Engineer: The target is a DUF3887 domain-containing protein from Actinomycetes, possibly a single domain of it.

Target sequence: MPAHGPLGSVREALRKLRDAEETLRDAVDVARTAGHTWQEIGDLLGTSRQAAFQRFGRPVDPTTGVSMTDLKPPDALDRARELVAELVGCQWQEVRRDFDDRMRAAVGEHELQLAWAQVAGSVGRYEGMGEPYARSTGDHTVVRMPLAFEAGERTVQVTYREDGQVAGLWIRPPEE

Starting minibinder: MERTVSEEEFNEVEEALENNDVEALMRIAGKVVIMAVTEFDDEKDSYYIRAFLEDGRIVIIRP

The predicted pose of the binder on its target:
Amino acid sequence: MPAHGPLGSVREALRKLRDAEETLRDAVDVARTAGHTWQEIGDLLGTSRQAAFQRFGRPVDPTTGVSMTDLKPPDALDRARELVAELVGCQWQEVRRDFDDRMRAAVGEHELQLAWAQVAGSVGRYEGMGEPYARSTGDHTVVRMPLAFEAGERTVQVTYREDGQVAGLWIRPPEE
Amino acid sequence: MERTVSEEEFNEVEEALENNDVEALMRIAGKVVIMAVTEFDDEKDSYYIRAFLEDGRIVIIRP
Repeated sequence: MPAHGPLGSVREALRKLRDAEETLRDAVDVARTAGHTWQEIGDLLGTSRQAAFQRFGRPVDPTTGVSMTDLKPPDALDRARELVAELVGCQWQEVRRDFDDRMRAAVGEHELQLAWAQVAGSVGRYEGMGEPYARSTGDHTVVRMPLAFEAGERTVQVTYREDGQVAGLWIRPPEE
Repeated sequence: MERTVSEEEFNEVEEALENNDVEALMRIAGKVVIMAVTEFDDEKDSYYIRAFLEDGRIVIIRP
């Protein structure tokens, strides 16, 4: 149930922002399907060819070739964005909402607080969320979400079962 | 509780976490690791993993 008043306005603004970003991403996909180059898209966005690809290019698992549109669950990236937003907001009950039975039994609010406190103690205050990417590994989808902090970066990896339950959670330094 | 492993085993734990390789995690950690945090230890100049196991235990894994 959405919150009333100012929190409700925040949730509504975030939903609108997500919708606009999705619309832009869809438009870029249409342009790519129609044969327009990343250079042409970059020129429209006021960025380089490489920056346009980094922002809108679809990650592909190099071992399987699976695109993000073939993910199971198909909304794995959106689920991960929400989960990580809840994690950085210390909304432990919401983080656990889609945990599978194993996760739910072993990882409560205390365990999440310990894990997050360790991260915050190492790199300070959260400053922003980067662009996630995903790949398949067996029957699971692994989503990696880059996060920026005052004193460094961390990646949150969320592992999804095909039915959308969370099977694992790993917070790590970025790849070198 | 802490568990010292070889550098090779440490890398294998991280690879298994990356790929959700349950059999590798069982072999190296003794139980499935369902949540983990990898951080750098400035004093020892090395990474370590705080591993949250399926049975509720927390184990520190160090190379």

Analyst: All structures and binding effects discussed here are inferred by computation, not measured.

Engineer: The first candidate changes the binder's second strand: I to Y at position 34 and E to N at position 39. I34 packs against target R102, M103, A106 and V107, while E39 touches Q118, hydrogen-bonds to S122 and forms a salt bridge with R154. Is the predicted effect on affinity positive, negative or null?

Analyst: Strongly negative. Y34 loses V107, and the uncharged N39 keeps only a hydrogen bond to the target's Q118 backbone. Ring bulk or lost charge pairing could be responsible, but the pair doesn't separate them.

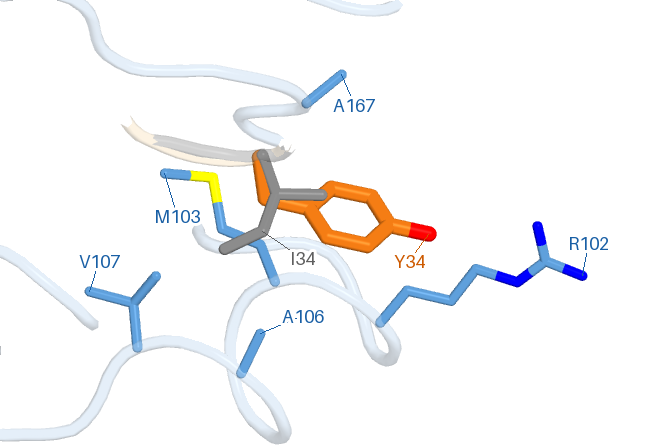
I to Y at position 34 beside R102, M103, A106 and V107, with the old side chain gray, the new one orange and target residues blue. In every panel, a dashed line is a polar contact in that particular model; some don't hold up in repeat predictions, and the text doesn't count them.

Engineer: Back on the starting design, take E to D at position 39, facing target Q118, S122 and R154. Is the modelled binding weaker?

Analyst: No, stronger, and this becomes the parent. D39 leaves Q118 but keeps the S122 hydrogen bond and R154 salt bridge, while binder E18 gains packing on target R144. The shorter acid probably holds the same polar partners with less flexibility to give up.

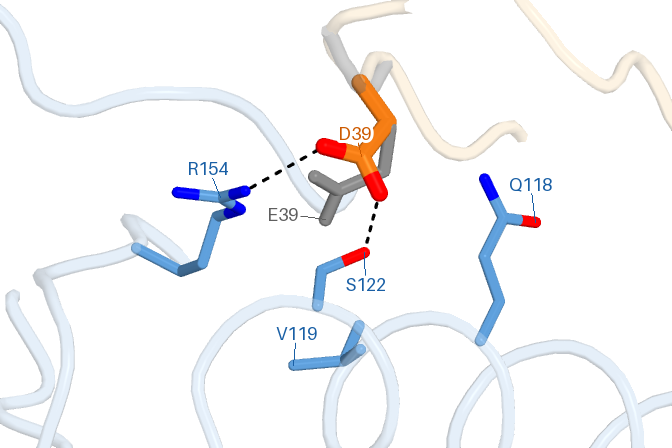
E to D at position 39, with target Q118, S122 and R154.

Engineer: Now I to L at position 34, against the target's R102 to V107 patch, plus D to E at position 39, which holds S122 and R154. Is binding predicted to stay intact?

Analyst: No, it is impaired. L34 keeps its backbone hydrogen bond to target L169 but loses its packing, and E39 resumes its earlier contacts. Undoing the previous gain plausibly contributes, though leucine's share is unclear from this pair.

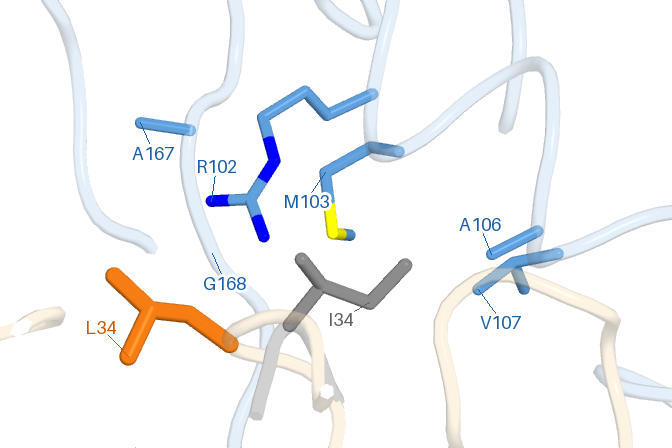
I to L at position 34, with target R102, M103, A106 and V107.

Engineer: In the binder's first helix, E18 forms salt bridges with target R135 and R144. Does E to D at position 18 make the modelled association less stable?

Analyst: No, stability is about the same, so the parent stays. D18 keeps both bridges and the backbone hydrogen bond to R135, giving up only packing on R144. Charge seems to matter more than reach.

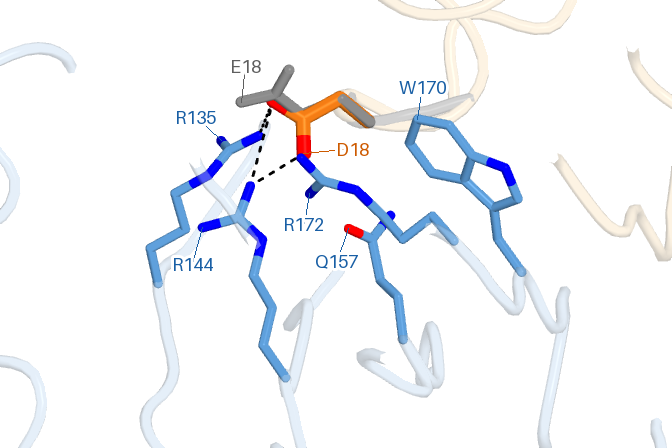
E to D at position 18, with target R135 and R144.

Engineer: Binder M35 nestles among target V107, E111, L112, A115 and L169. Which predicted label fits M to T at position 35: beneficial, detrimental or neutral?

Analyst: Detrimental, by a wide margin. T35 reaches only V107 and L169. Long, flexible methionine spans the space between the target's helix and strand, which a short, partly polar side chain probably leaves underfilled.

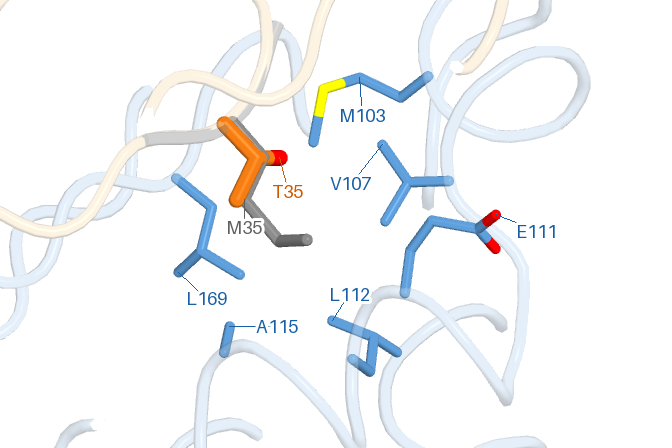
M to T at position 35, with target V107, E111, L112, A115 and L169.

Engineer: Take E to F at position 14 and F to H at position 52. Binder E14 lies on target W170, and F52, in the third strand, rests on E111 and A115. What happens to the computed favourability of binding?

Analyst: It goes down. F14 keeps W170 and adds P173, but H52 loses A115, and binder M35 loses L112. Weaker nonpolar cover of the target helix may be the cost, though neither replacement is isolated.

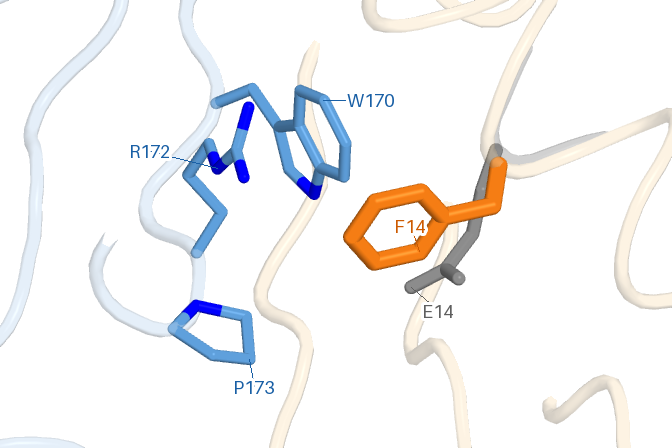
E to F at position 14, with target W170 and P173.

Engineer: What about I to L at position 34 alone, where isoleucine touches target R102, M103, A106 and V107? Is the expected effect positive, negative or null?

Analyst: Essentially null. L34 retains R102, M103 and the L169 backbone bond, so the patch appears to accept another aliphatic shape. That points to glutamate at 39, or the combination, as the earlier pair's problem.

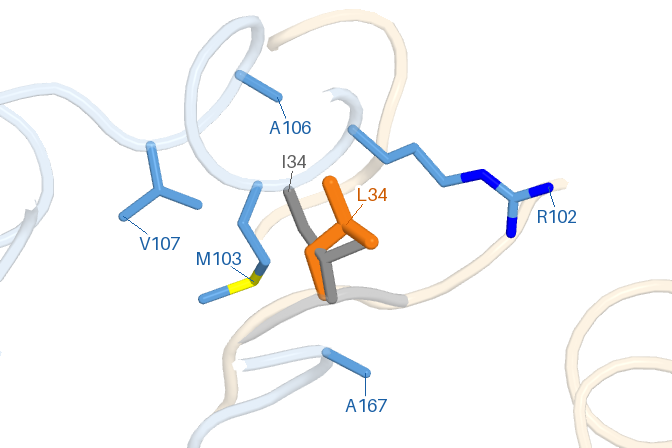
I to L at position 34, with target R102, M103, A106 and V107.

Engineer: Next are M to S at position 1 and Y to F at position 48. Binder M1 has no lasting target contact, and Y48 hydrogen-bonds to target Q118. Is this a weaker binder in the prediction?

Analyst: No, binding is about unchanged. S1 makes no steady contact either, and F48 packs against Q118. The hydroxyl looks dispensable when the ring remains.

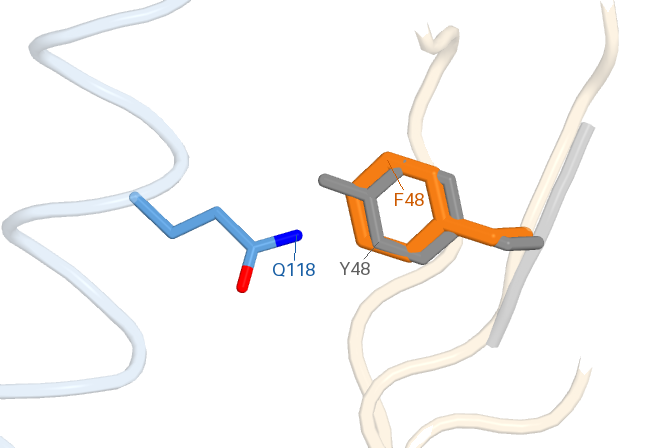
Y to F at position 48, with target Q118.

Engineer: Binder T38 hydrogen-bonds to target W170, pairs backbones with I171 and packs on R172 and P173. Does T to W at position 38 leave modelled binding intact?

Analyst: No, it impairs it severely. W38 keeps the pairing and packing but loses the W170 hydrogen bond. Binder E14, L17 and N19 also lose their contacts with W170, Q157 and T137 respectively, suggesting that the large ring displaces the binder's first helix.

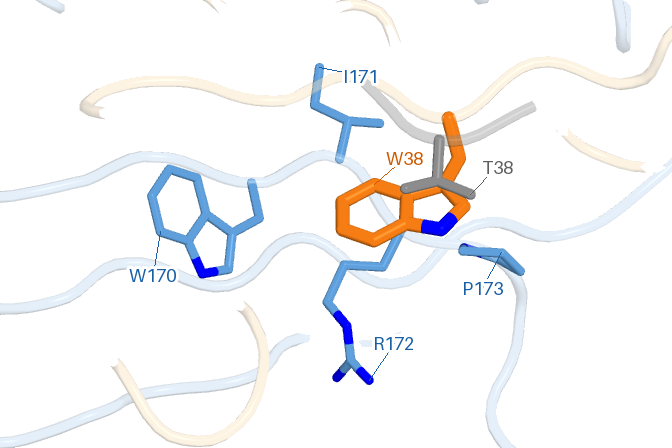
T to W at position 38, with target W170, I171, R172 and P173.

Engineer: Binder V37 sits against target A115 and Q118. Does V to M at position 37 destabilize the predicted association?

Analyst: Yes, it becomes much less stable. M37 touches the same residues, but binder M35 loses L112 and A115, and F52 loses A115. The longer side chain probably wedges its neighbours off the target helix.

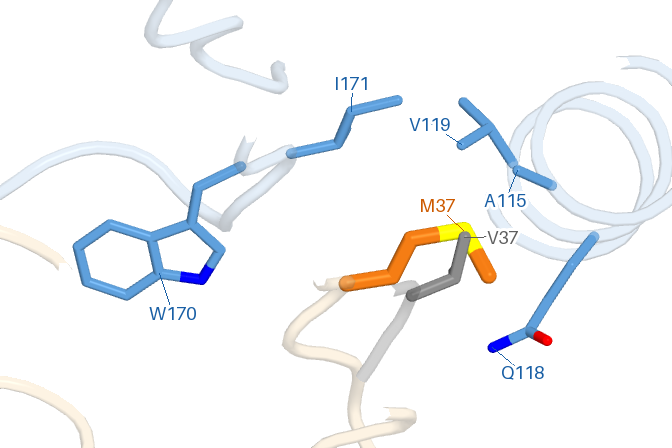
V to M at position 37, with target A115 and Q118.

Engineer: Binder L17 packs on target W170, and its backbone hydrogen-bonds to Q157. Is L to V at position 17 computed to be beneficial, detrimental or neutral?

Analyst: Detrimental. V17 still touches W170, but the Q157 bond disappears. Valine is shorter and less suited to a helix, so it may seat this backbone less well.

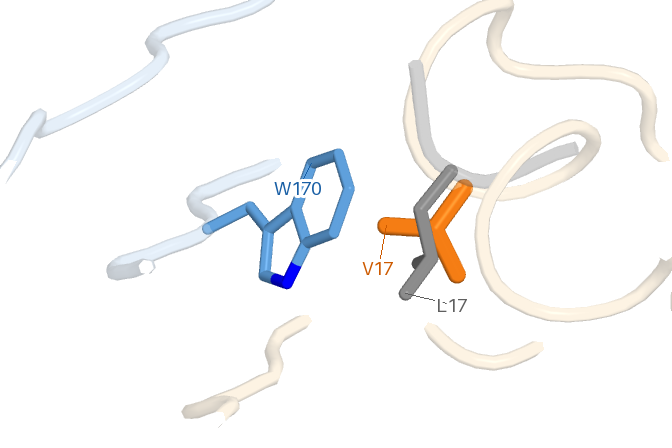
L to V at position 17, with target W170.

Engineer: How does I to M at position 34, on the target's R102 to V107 patch, affect the predicted favourability of binding?

Analyst: It is practically unaffected. M34 keeps R102, M103, A106 and the L169 backbone bond. It loses V107, as tyrosine did, so that loss alone is unlikely to explain the first candidate's result.

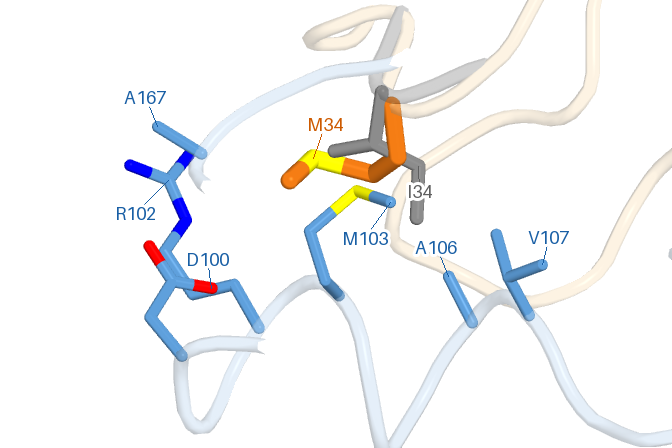
I to M at position 34, with target R102, M103, A106 and V107.

Engineer: Binder Y47 rests on target P173. Is the modelled effect of Y to K at position 47 positive, negative or null?

Analyst: About null. K47 has no persistent contact, while binder F40 now packs on P173. Either the tyrosine contributes little or the other ring compensates.

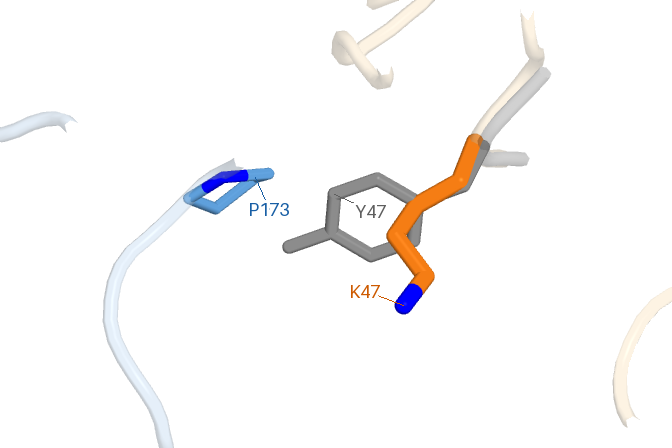
Y to K at position 47, with target P173.

Engineer: Consider E to M at position 14 with A to L at position 51. Binder E14 touches target W170, and A51, in the third strand, has no steady partner on the target. Is binding expected to weaken?

Analyst: Yes, greatly. M14 stays on W170 and L51 gains no contact, while binder N19 and N20 lose hydrogen bonds to target T137 and H140. Extra bulk at 51 might distort the binder, but either replacement could be responsible.

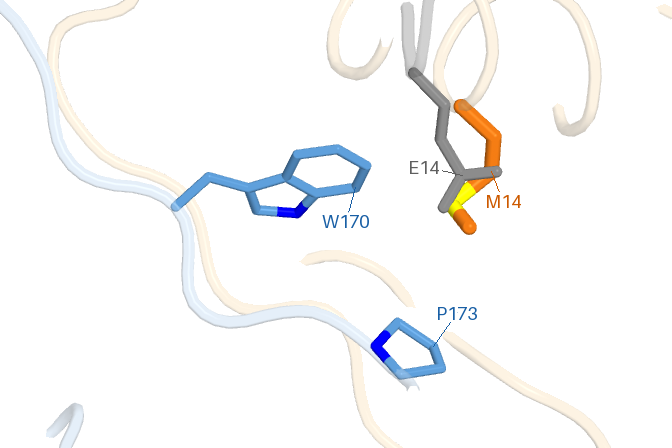
E to M at position 14, with target W170 and P173.

Engineer: Does L to Y at position 17, where leucine contacts target W170 and Q157, leave predicted binding intact?

Analyst: No, it is heavily impaired. Y17 keeps W170 and hydrogen-bonds to the target's L169 backbone, but loses Q157. Binder N19, N20 and M35 lose T137, T159 and A115 respectively. Accommodating the ring seems to cost more than the new bond returns.

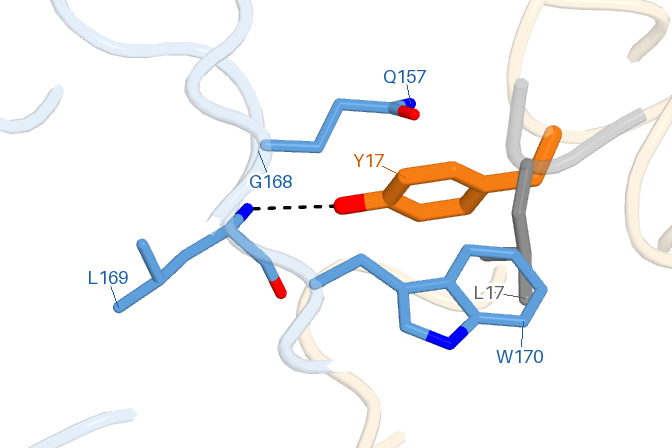
L to Y at position 17, with target Q157, L169 and W170.

Engineer: The binder's second helix takes V to T at position 22 and A to M at position 29. V22 only grazes target R102, and A29 makes no stable contact. Is the computed association less stable?

Analyst: No, more stable, and both replacements enter the parent. T22 still just brushes R102, and M29 has no steady target contact. The contacts don't explain the gain. An effect on the binder's own fold is possible, and neither replacement can be credited alone.

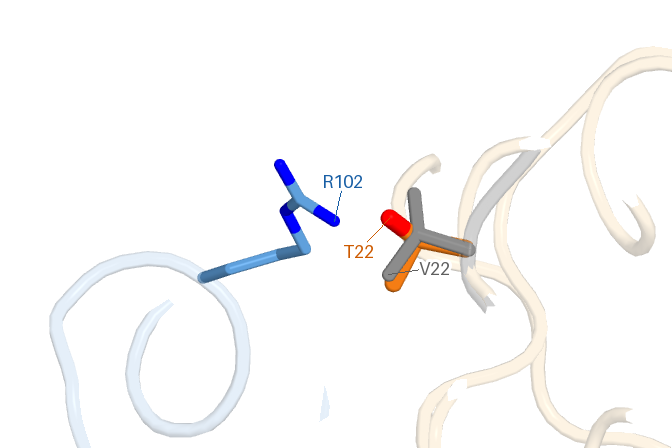
V to T at position 22, with target R102.

Engineer: On that parent, take L to V at position 17 and Y to T at position 48. L17 contacts target W170 and Q157, and Y48 bonds to Q118. Beneficial, detrimental or neutral in the prediction?

Analyst: Detrimental. V17 keeps W170 but again loses the Q157 bond, which binder E18 picks up while dropping its backbone bond to R135. T48 no longer reaches Q118. Valine was already unfavourable alone, so threonine's contribution is uncertain.

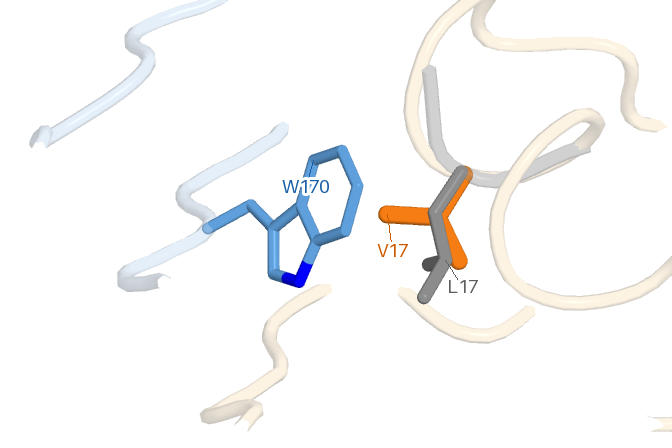
L to V at position 17, with target W170.

Engineer: Now A to I at position 36 with D to G at position 39. Binder A36 pairs backbones with target L169 and I171 and packs on W170, and D39 holds S122 and R154. How does the modelled favourability of binding respond?

Analyst: It falls sharply. No reliable bound arrangement emerges, so new contacts can't be described. Isoleucine may crowd the strand pairing, and glycine removes the acid and loosens the backbone. Either could contribute.

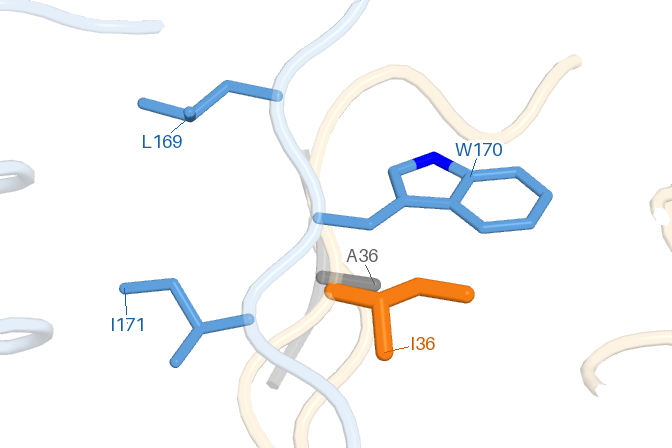
A to I at position 36, with target L169, W170 and I171.

Engineer: Take L to Q at position 17, beside target W170 and Q157, with Y to T at position 48, the partner of Q118. Is the predicted effect positive, negative or null?

Analyst: Negative. Q17 preserves both of leucine's contacts, while T48 again loses Q118. The cost could come from that loss or from putting a polar amide against the tryptophan, and the pair leaves this open.

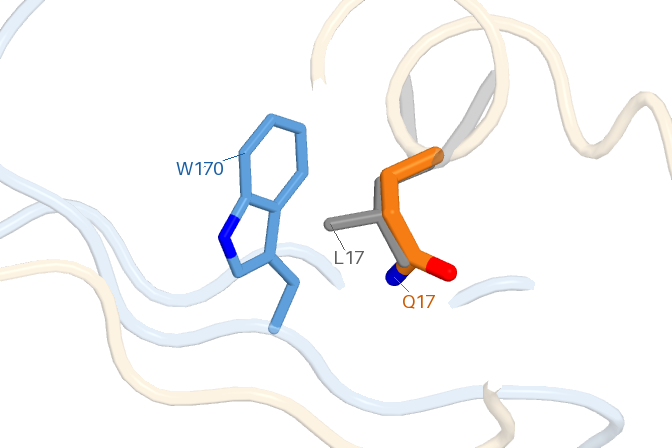
L to Q at position 17, with target W170.

Engineer: Which design comes out best overall?

Analyst: The one carrying V to T at position 22, A to M at position 29 and E to D at position 39. Its interface is confidently modelled, and its predicted binding is far better than the starting design's.

Final sequence: MERTVSEEEFNEVEEALENNDTEALMRIMGKVVIMAVTDFDDEKDSYYIRAFLEDGRIVIIRP

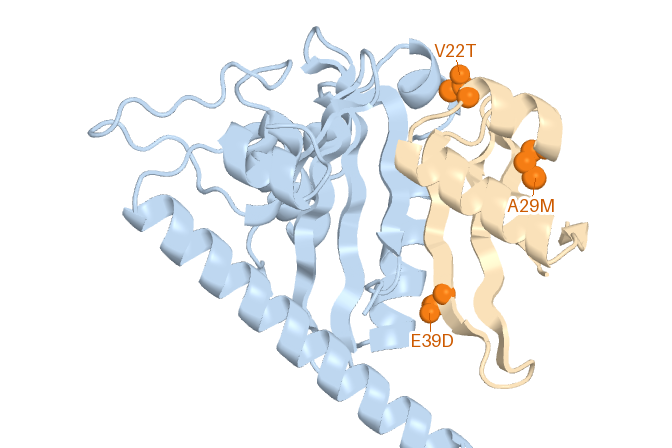
The final complex, with the target pale blue, the binder pale orange and side chains that differ from the start as orange spheres.

Engineer: What does this target want from a binder?

Analyst: The predictions favor a binder strand, positions 34 to 38, paired with the target backbone at L169 and I171. Along it, they favor an aliphatic residue at 34, long nonpolar methionine at 35, compact valine at 37 and a small hydrogen-bonding threonine at 38. Aspartate suits position 39, facing target S122 and R154. Alanine at 36 is the cautious choice, though it is changed only in a pair.

Around that strand, they favor leucine at binder position 17 against target W170, and either acid is accepted at 18 near R135. Keeping aromatic rings at 48 and 52 and glutamate at 14 looks prudent, and T22 and M29 help as a pair. Position 47 appears tolerant. The predictions argue against shortening 17 or 35 and against adding bulk at 17, 37 or 38, where a larger residue can keep many of its own contacts while disrupting those of its neighbours.